The target is an HTH tetR-type domain-containing protein from Leuconostoc fallax.

Target sequence: MAVESTQDKILNAFIKLLGEVGFKSTTFNRIAEEAGVNPSTIFRNFHDKNGLLDSVVKRHIQDIDRVFDNIQLQGELEQDLITISDSFQKFQLDHREIILVGLQATFELPQVKAASEKVPLVFKTYITNYLNQMKHQGVLQSDADVEAMSLHLLWLNFGYFLTIIRFTDKTLLISQARFFETQIKPLARAWAK

Starting minibinder: SKEEEDLLILFAIMFVSGLIASGQVEDDEIKKVMKKFAEKVKGTKFAETFLEFLDVLSKSIKKNKKAQKLIKELKEILESS

Predicted starting complex, target first:
Amino acid sequence: MAVESTQDKILNAFIKLLGEVGFKSTTFNRIAEEAGVNPSTIFRNFHDKNGLLDSVVKRHIQDIDRVFDNIQLQGELEQDLITISDSFQKFQLDHREIILVGLQATFELPQVKAASEKVPLVFKTYITNYLNQMKHQGVLQSDADVEAMSLHLLWLNFGYFLTIIRFTDKTLLISQARFFETQIKPLARAWAK
Amino acid sequence: SKEEEDLLILFAIMFVSGLIASGQVEDDEIKKVMKKFAEKVKGTKFAETFLEFLDVLSKSIKKNKKAQKLIKELKEILESS
């Protein structure tokens, strides 16, 4: 387990404050207090708030580019879709604050908007390639519409994530395990040959 | 605002996607919520986007007759004058 770097402490404090009080109201002094560092440390590492924002966006892009790098797929549709979905859910939860900022129109932050658009494209590209392989191998029904399936899985995973972060009433939520059992597995069965 | 409307459409897309995937398309309370949302979107500039979304779901789950029936009902609401 990696130790959180001083730079990561600063970036995490910045993201938290950005979501709580917005870009204008997030000051170096507030970030320093939240991160437990001297304001001069922030200045040396990032120079200004745009440097902080660029660094947050860069880290977000690096993480989405690698979200599927270490997963092990077995060529079994049901379990593979769970493995892919689990990795994407972990990414989304780890990045929930910047994803929420990207959805909020009152923060016109073009770097965040651009990064937010990359997330669904990376997921869609990965799952489209996977489903095309499964179709070629005869795992999917012969009339499979891979693009529609890819979009469906994307929306299902993003929708589950949104329910977790938006609903405070726990009786409106299902566990990730139940999400996989009641939504991902039946979807895989509907797609299988 | 535009951003608020885009977020509402995203929530609707994800909610409908989950219900169709789970096969819980026969729950009357859930169907009422879905139909109420379609009524709210009808006549707005987002109706066409939601129709395109429903087409994607229909193509994703071709052989589920109950899901196809619900999709058809939602499309009828969106397309009604």

Every structure and outcome here is a computed prediction, and nothing has been measured.

## Round 1: Positions 3 and 61

E3→I/I61→H makes a far poorer predicted binder than the starting design. Binder E3 only grazes target A105, whereas loop residue I61 rests against target H152 and L187. The variant cannot be placed reliably, perhaps because polar histidine suits that spot badly, though either change could be responsible.

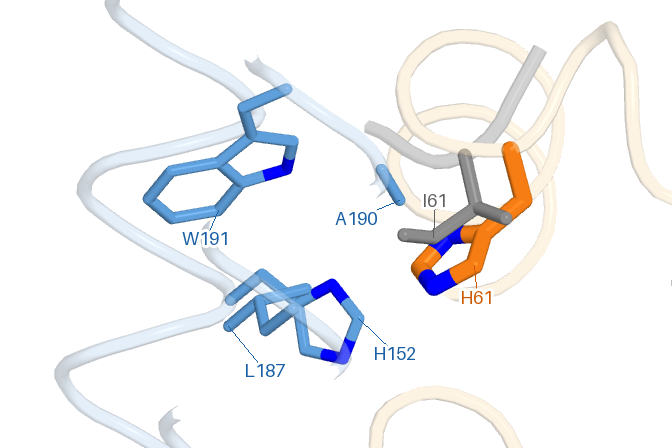
I61→H laid onto the earlier pose, with the old side chain gray, the new one orange, and target H152, L187, A190 and W191 blue. Throughout, dashed lines are the polar contacts of just the one model drawn; the text counts only contacts that most of the models share.

## Round 2: Positions 17 and 57

S17→N/L57→A leaves predicted affinity about level, and the starting design stays. In the binder's first helix, asparagine preserves serine's backbone hydrogen bond to target H152. In the third, alanine gives up most of leucine's contact with that histidine, but binder V56 now meets it and may compensate.

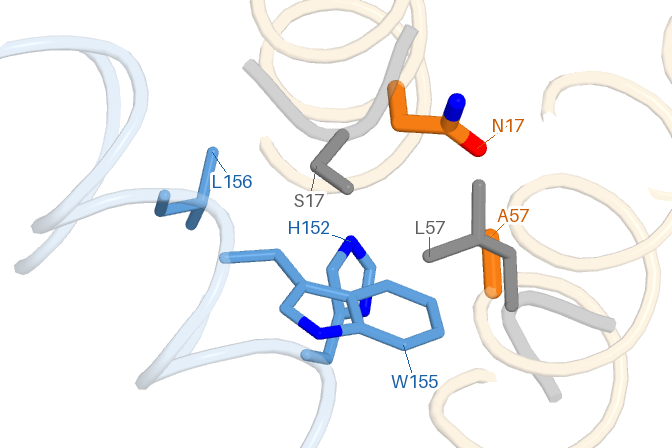
S17→N/L57→A beside target H152, W155 and L156.

## Round 3: Positions 17 and 57 again

S17→T/L57→A is predicted to weaken binding, and no dependable pose emerges. Only threonine in place of asparagine distinguishes this variant from the previous one. Its branched β-carbon may fit poorly where the binder helix approaches target H152.

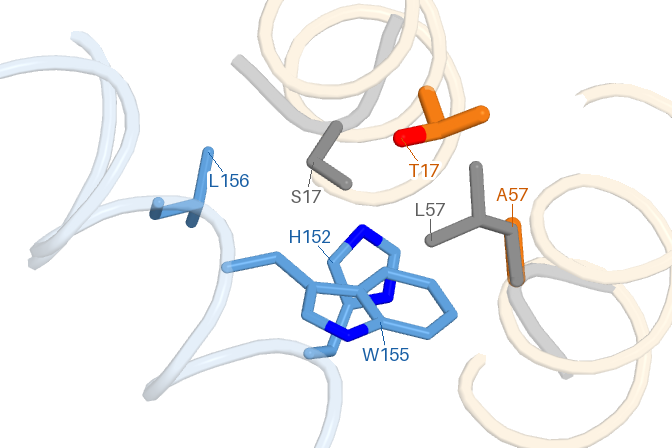
S17→T/L57→A with target H152, W155 and L156.

## Round 4: Position 17

S17→Q is roughly equivalent by the score and is not kept. Glutamine loses the backbone hydrogen bond and merely brushes target H152 and W155. Binder M14 and A21 lose contact with target G159 and L187, respectively, possibly offset by a new hydrogen bond from binder K63 to the backbone of target A192.

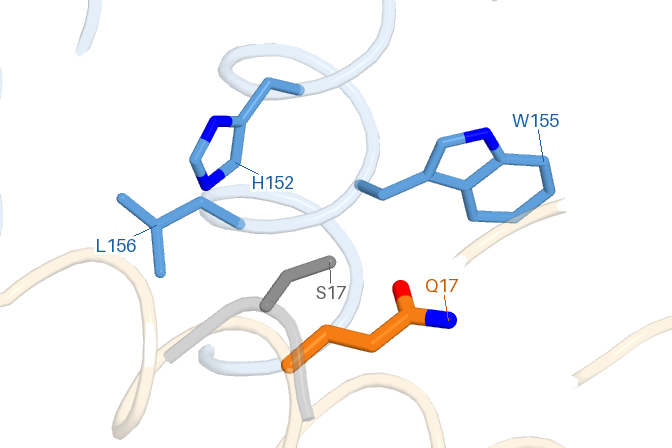
S17→Q near target H152, W155 and L156.

## Round 5: Position 14

M14→F is predicted to strengthen binding and gives the best design so far. Methionine, in the first helix, lies against target W155, F158 and G159, while phenylalanine retains only G159. Glycine leaves room for a neighbor to approach closely, but these contacts do not explain the gain.

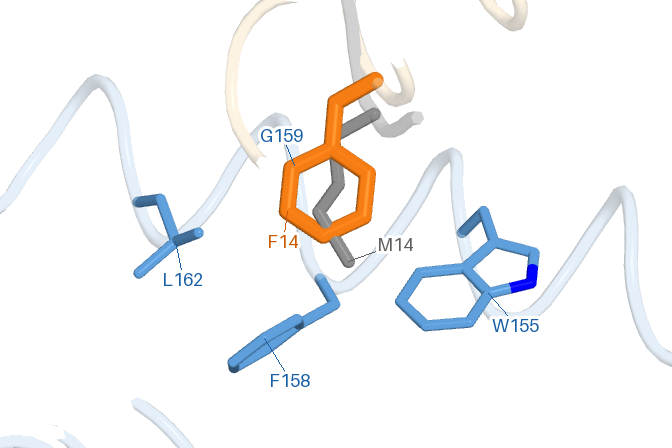
M14→F among target W155, F158, G159 and L162.

## Round 6: Positions 57 and 62

With L57→M/K62→N, predicted affinity decreases. Methionine still meets target H152, but loop position 62 trades a hydrogen bond to the backbone of target D143 for one to Q141. The binder shifts, separating its F11 from target R166 and losing both the S17 bond and the I61 contact to target H152. This wider disturbance may explain the loss.

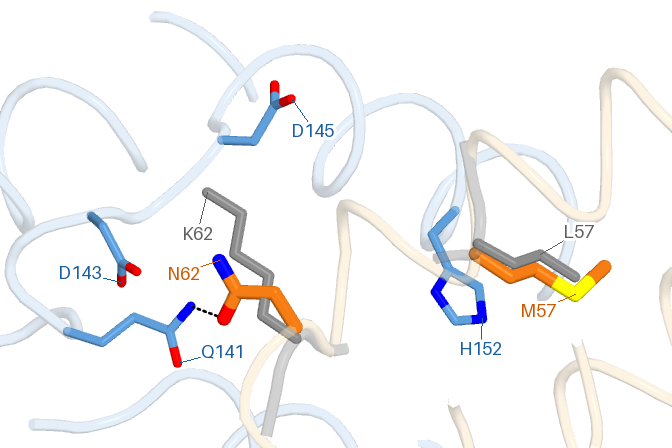
L57→M/K62→N with target Q141, D143, D145 and H152.

## Round 7: Positions 17 and 21

S17→V/A21→V is predicted to diminish binding sharply. Beforehand, binder S17 bonds to target H152 and binder A21 sits against target L187; afterward, the pose is uncertain. Valine is β-branched like threonine, suggesting the same difficulty at 17, although added bulk at 21 may contribute.

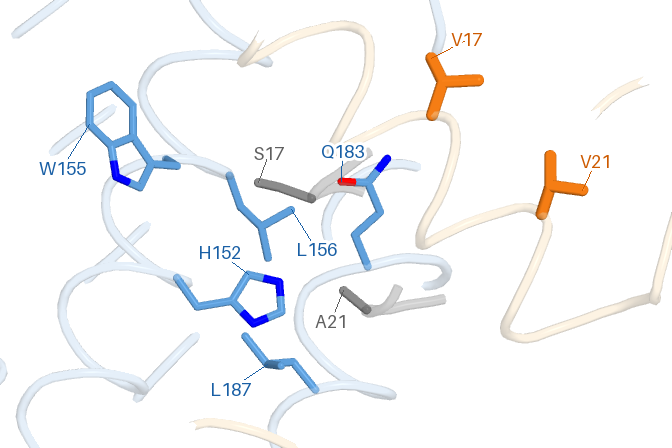
S17→V/A21→V laid onto the earlier pose, beside target H152, W155, L156, Q183 and L187.

## Round 8: Positions 7 and 63

L7→F/K63→R yields a better predicted binder, and both changes are carried forward. In the first helix, leucine hardly reaches target R166, while phenylalanine lies against both R166 and L103. In the loop, arginine keeps lysine's contact with target Q141 and adds a salt bridge to D143, a pairing well suited to its broad, charged guanidinium group. Either change could supply the gain.

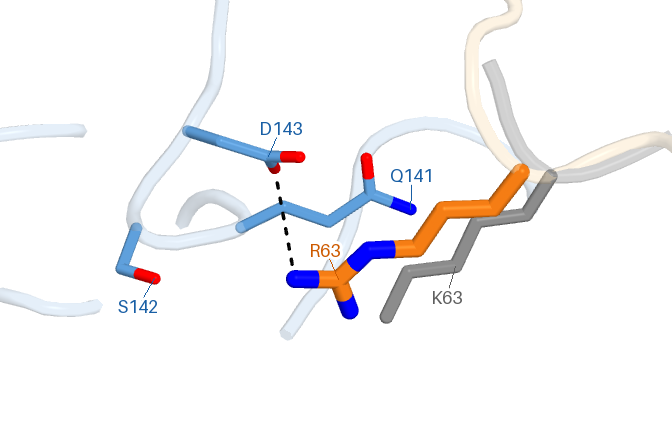
K63→R beside target Q141, S142 and D143.

## Round 9: Positions 21 and 63

A21→L/R63→K is inferior by the score to the best design so far. Leucine adds target P186 to alanine's contacts with Q183 and L187, but lysine forfeits the salt bridge to target D143. Among other rearrangements, binder I61 leaves target L187. The new contacts apparently fail to repay these losses.

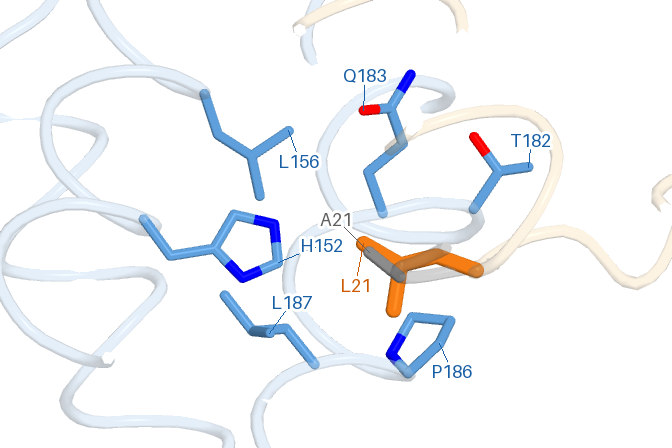
A21→L with target Q183, P186 and L187 among its neighbors.

## Round 10: Positions 13 and 56

Predicted affinity decreases steeply with I13→V/V56→W. Binder position 13 still touches target W155, while position 56, in the third helix, exchanges target A148 for W155 and keeps L151. The bulky indole may displace the nearby binder loop, since I61 loses target L187 and R63 loses its salt bridge.

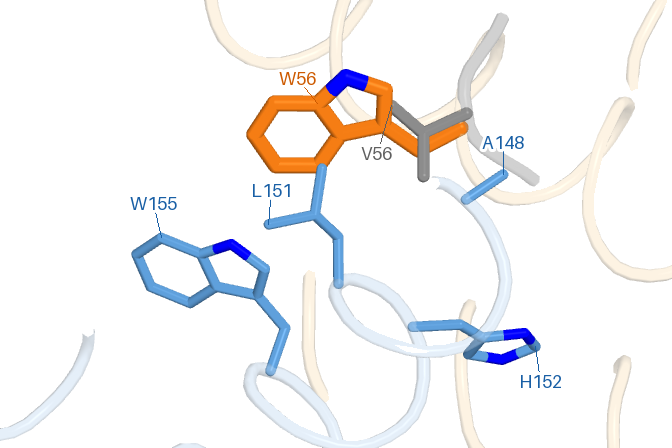
V56→W against target A148, L151, H152 and W155.

## Round 11: Positions 10 and 52

L10→W/E52→Y is predicted to boost binding, and both changes are kept. Tryptophan in the first helix retains target L162 and also reaches F158. In the third helix, tyrosine meets target W155, where glutamate has no lasting partner. Both rings plausibly cover more nonpolar surface, but their contributions cannot be separated.

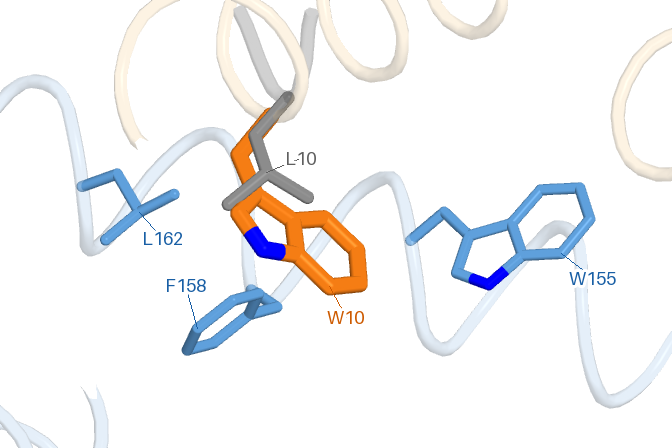
L10→W near target W155, F158 and L162.

## Round 12: Positions 19 and 36

L19→Q/K36→S is superior by the score and becomes the best design so far. These positions, in the first and second helices, have no persistent target contact before or after. Elsewhere, binder F14 loses target Q183 and binder S17 loses target L156, so the contacts leave the improvement unexplained.

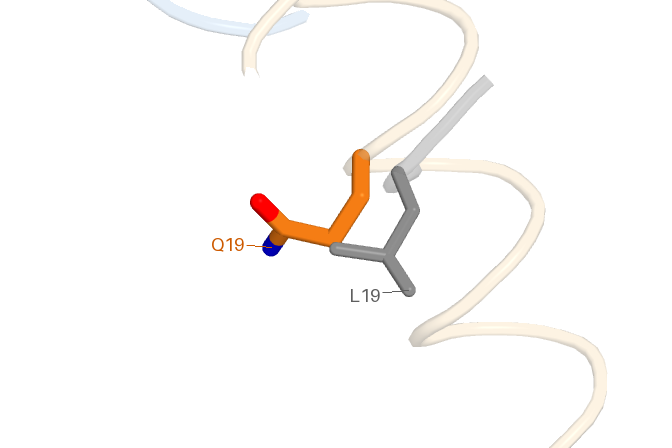
L19→Q, with no target residue close enough to draw.

## Round 13: Positions 57 and 63

L57→K/R63→K is predicted to weaken binding greatly. The lysines still touch target H152 and Q141, respectively, but the salt bridge to target D143 disappears. So do binder S17's backbone hydrogen bond and binder V56's contact with target W155. A charge beside the histidine may compound the missing bridge.

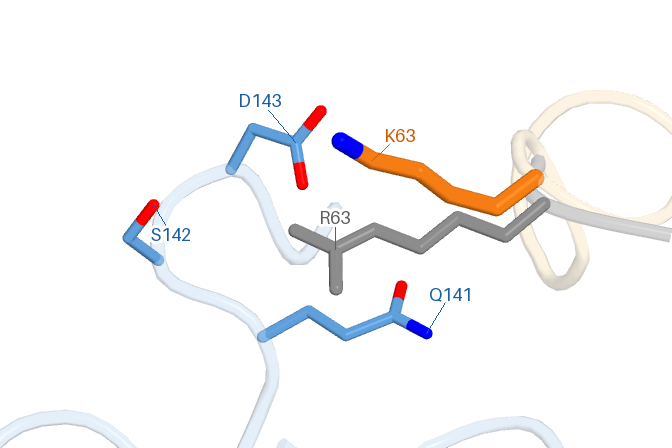
R63→K beside target Q141, S142 and D143.

## Round 14: Positions 7 and 14

F7→L/F14→V makes little difference to predicted affinity and is not adopted. Leucine lets go of target R166. Binder F14 by now touches target L156, G159, Y160 and T163, of which valine keeps only G159. Neither ring appears essential in this setting.

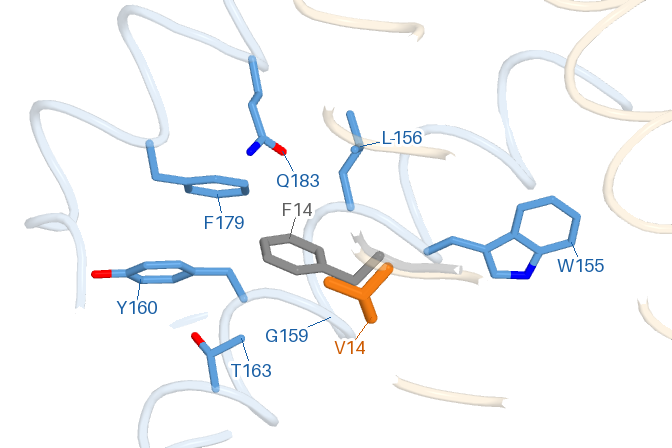
F14→V with target residues including L156, G159, Y160 and T163.

## Round 15: Positions 10 and 59

W10→F/K59→L gives a comparable predicted binder, so the best design so far stands. Phenylalanine reaches target L162 as tryptophan does, and leucine takes over lysine's contact with target D145. A smaller ring seems sufficient at 10, and the positive charge at 59 dispensable.

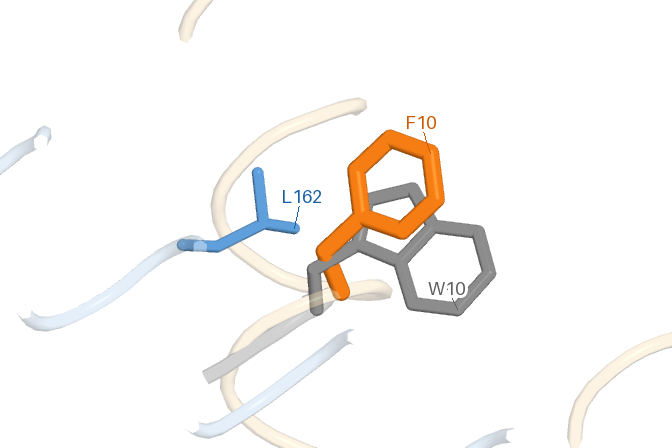
W10→F against target L162.

## Round 16: Position 14 again

With F14→T, predicted affinity holds about steady, and phenylalanine stays. Like valine, threonine keeps target G159 while giving up L156, Y160 and T163, which suggests that those wider contacts add little.

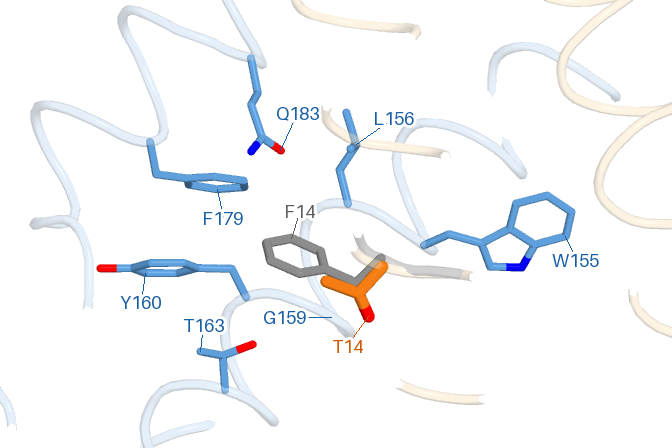
F14→T with target residues including L156, G159, Y160 and T163.

## Round 17: Positions 17 and 59

S17→H/K59→A is far inferior by the score. Histidine loses the backbone hydrogen bond and only skims target H152, W155 and L156, while alanine scarcely reaches target D145 and A148. Binder S60 gains target M149, but binder A21 loses target L187. A rigid ring may fit at 17 less readily than flexible glutamine, though shortening residue 59 could also matter.

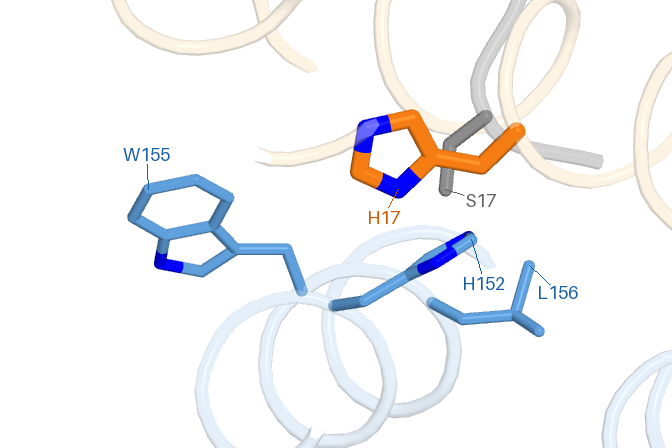
S17→H beside target H152, W155 and L156.

## Round 18: Position 53

F53→L is predicted to leave binding much the same and is not retained. Either side chain reaches from the third helix to target W155, and binder F14 regains target Q183. Nonpolar contact seems to suffice here without an aromatic ring.

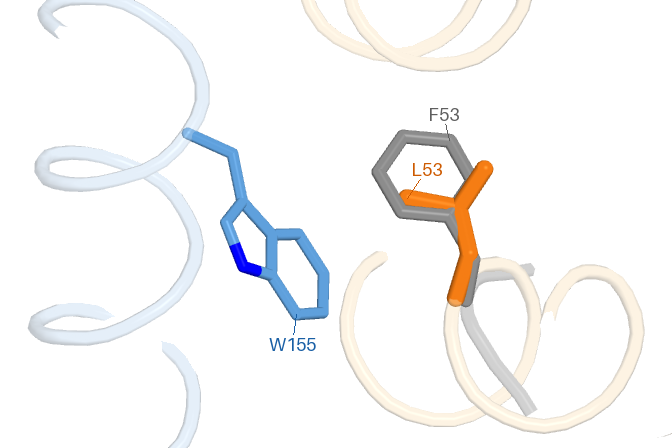
F53→L against target W155.

## The resulting design

The best design overall comes from round 12. It carries L7→F/L10→W/M14→F/L19→Q/K36→S/E52→Y/K63→R and is a far better predicted binder than the start, with a confidently modelled interface.

Final sequence: SKEEEDFLIWFAIFFVSGQIASGQVEDDEIKKVMKSFAEKVKGTKFAETFLYFLDVLSKSIKRNKKAQKLIKELKEILESS

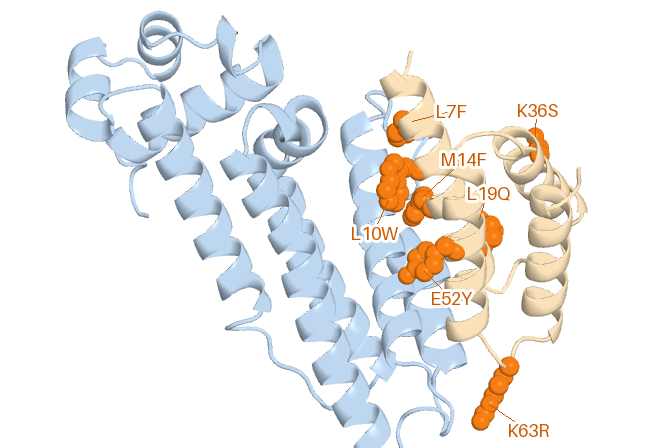
The final complex, with the target pale blue, the binder pale orange, and side chains that differ from the start as orange spheres.

## What the predictions favor

The modelled interface centers on target H152, surrounded by binder S17, L57, S60 and I61, with S60 also hydrogen-bonding to target W191. The predictions favor keeping serine at 17, though asparagine and glutamine are tolerated, along with nonpolar residues at 57 and 61 and a small one at 21. Binder Y52, F53 and V56 cover target W155, and leucine serves as well at 53. Aromatic residues at binder positions 7, 10 and 14 accompany gains, yet smaller replacements later prove comparable. In the binder loop, the predictions favor K62 and R63, which engage the backbone and charge of target D143.

They disfavor β-branching or histidine at 17, added bulk at 21 or 56, lysine at 57, histidine at 61, and loss of the bonds to target D143. These warnings come from paired changes, so individual blame remains tentative.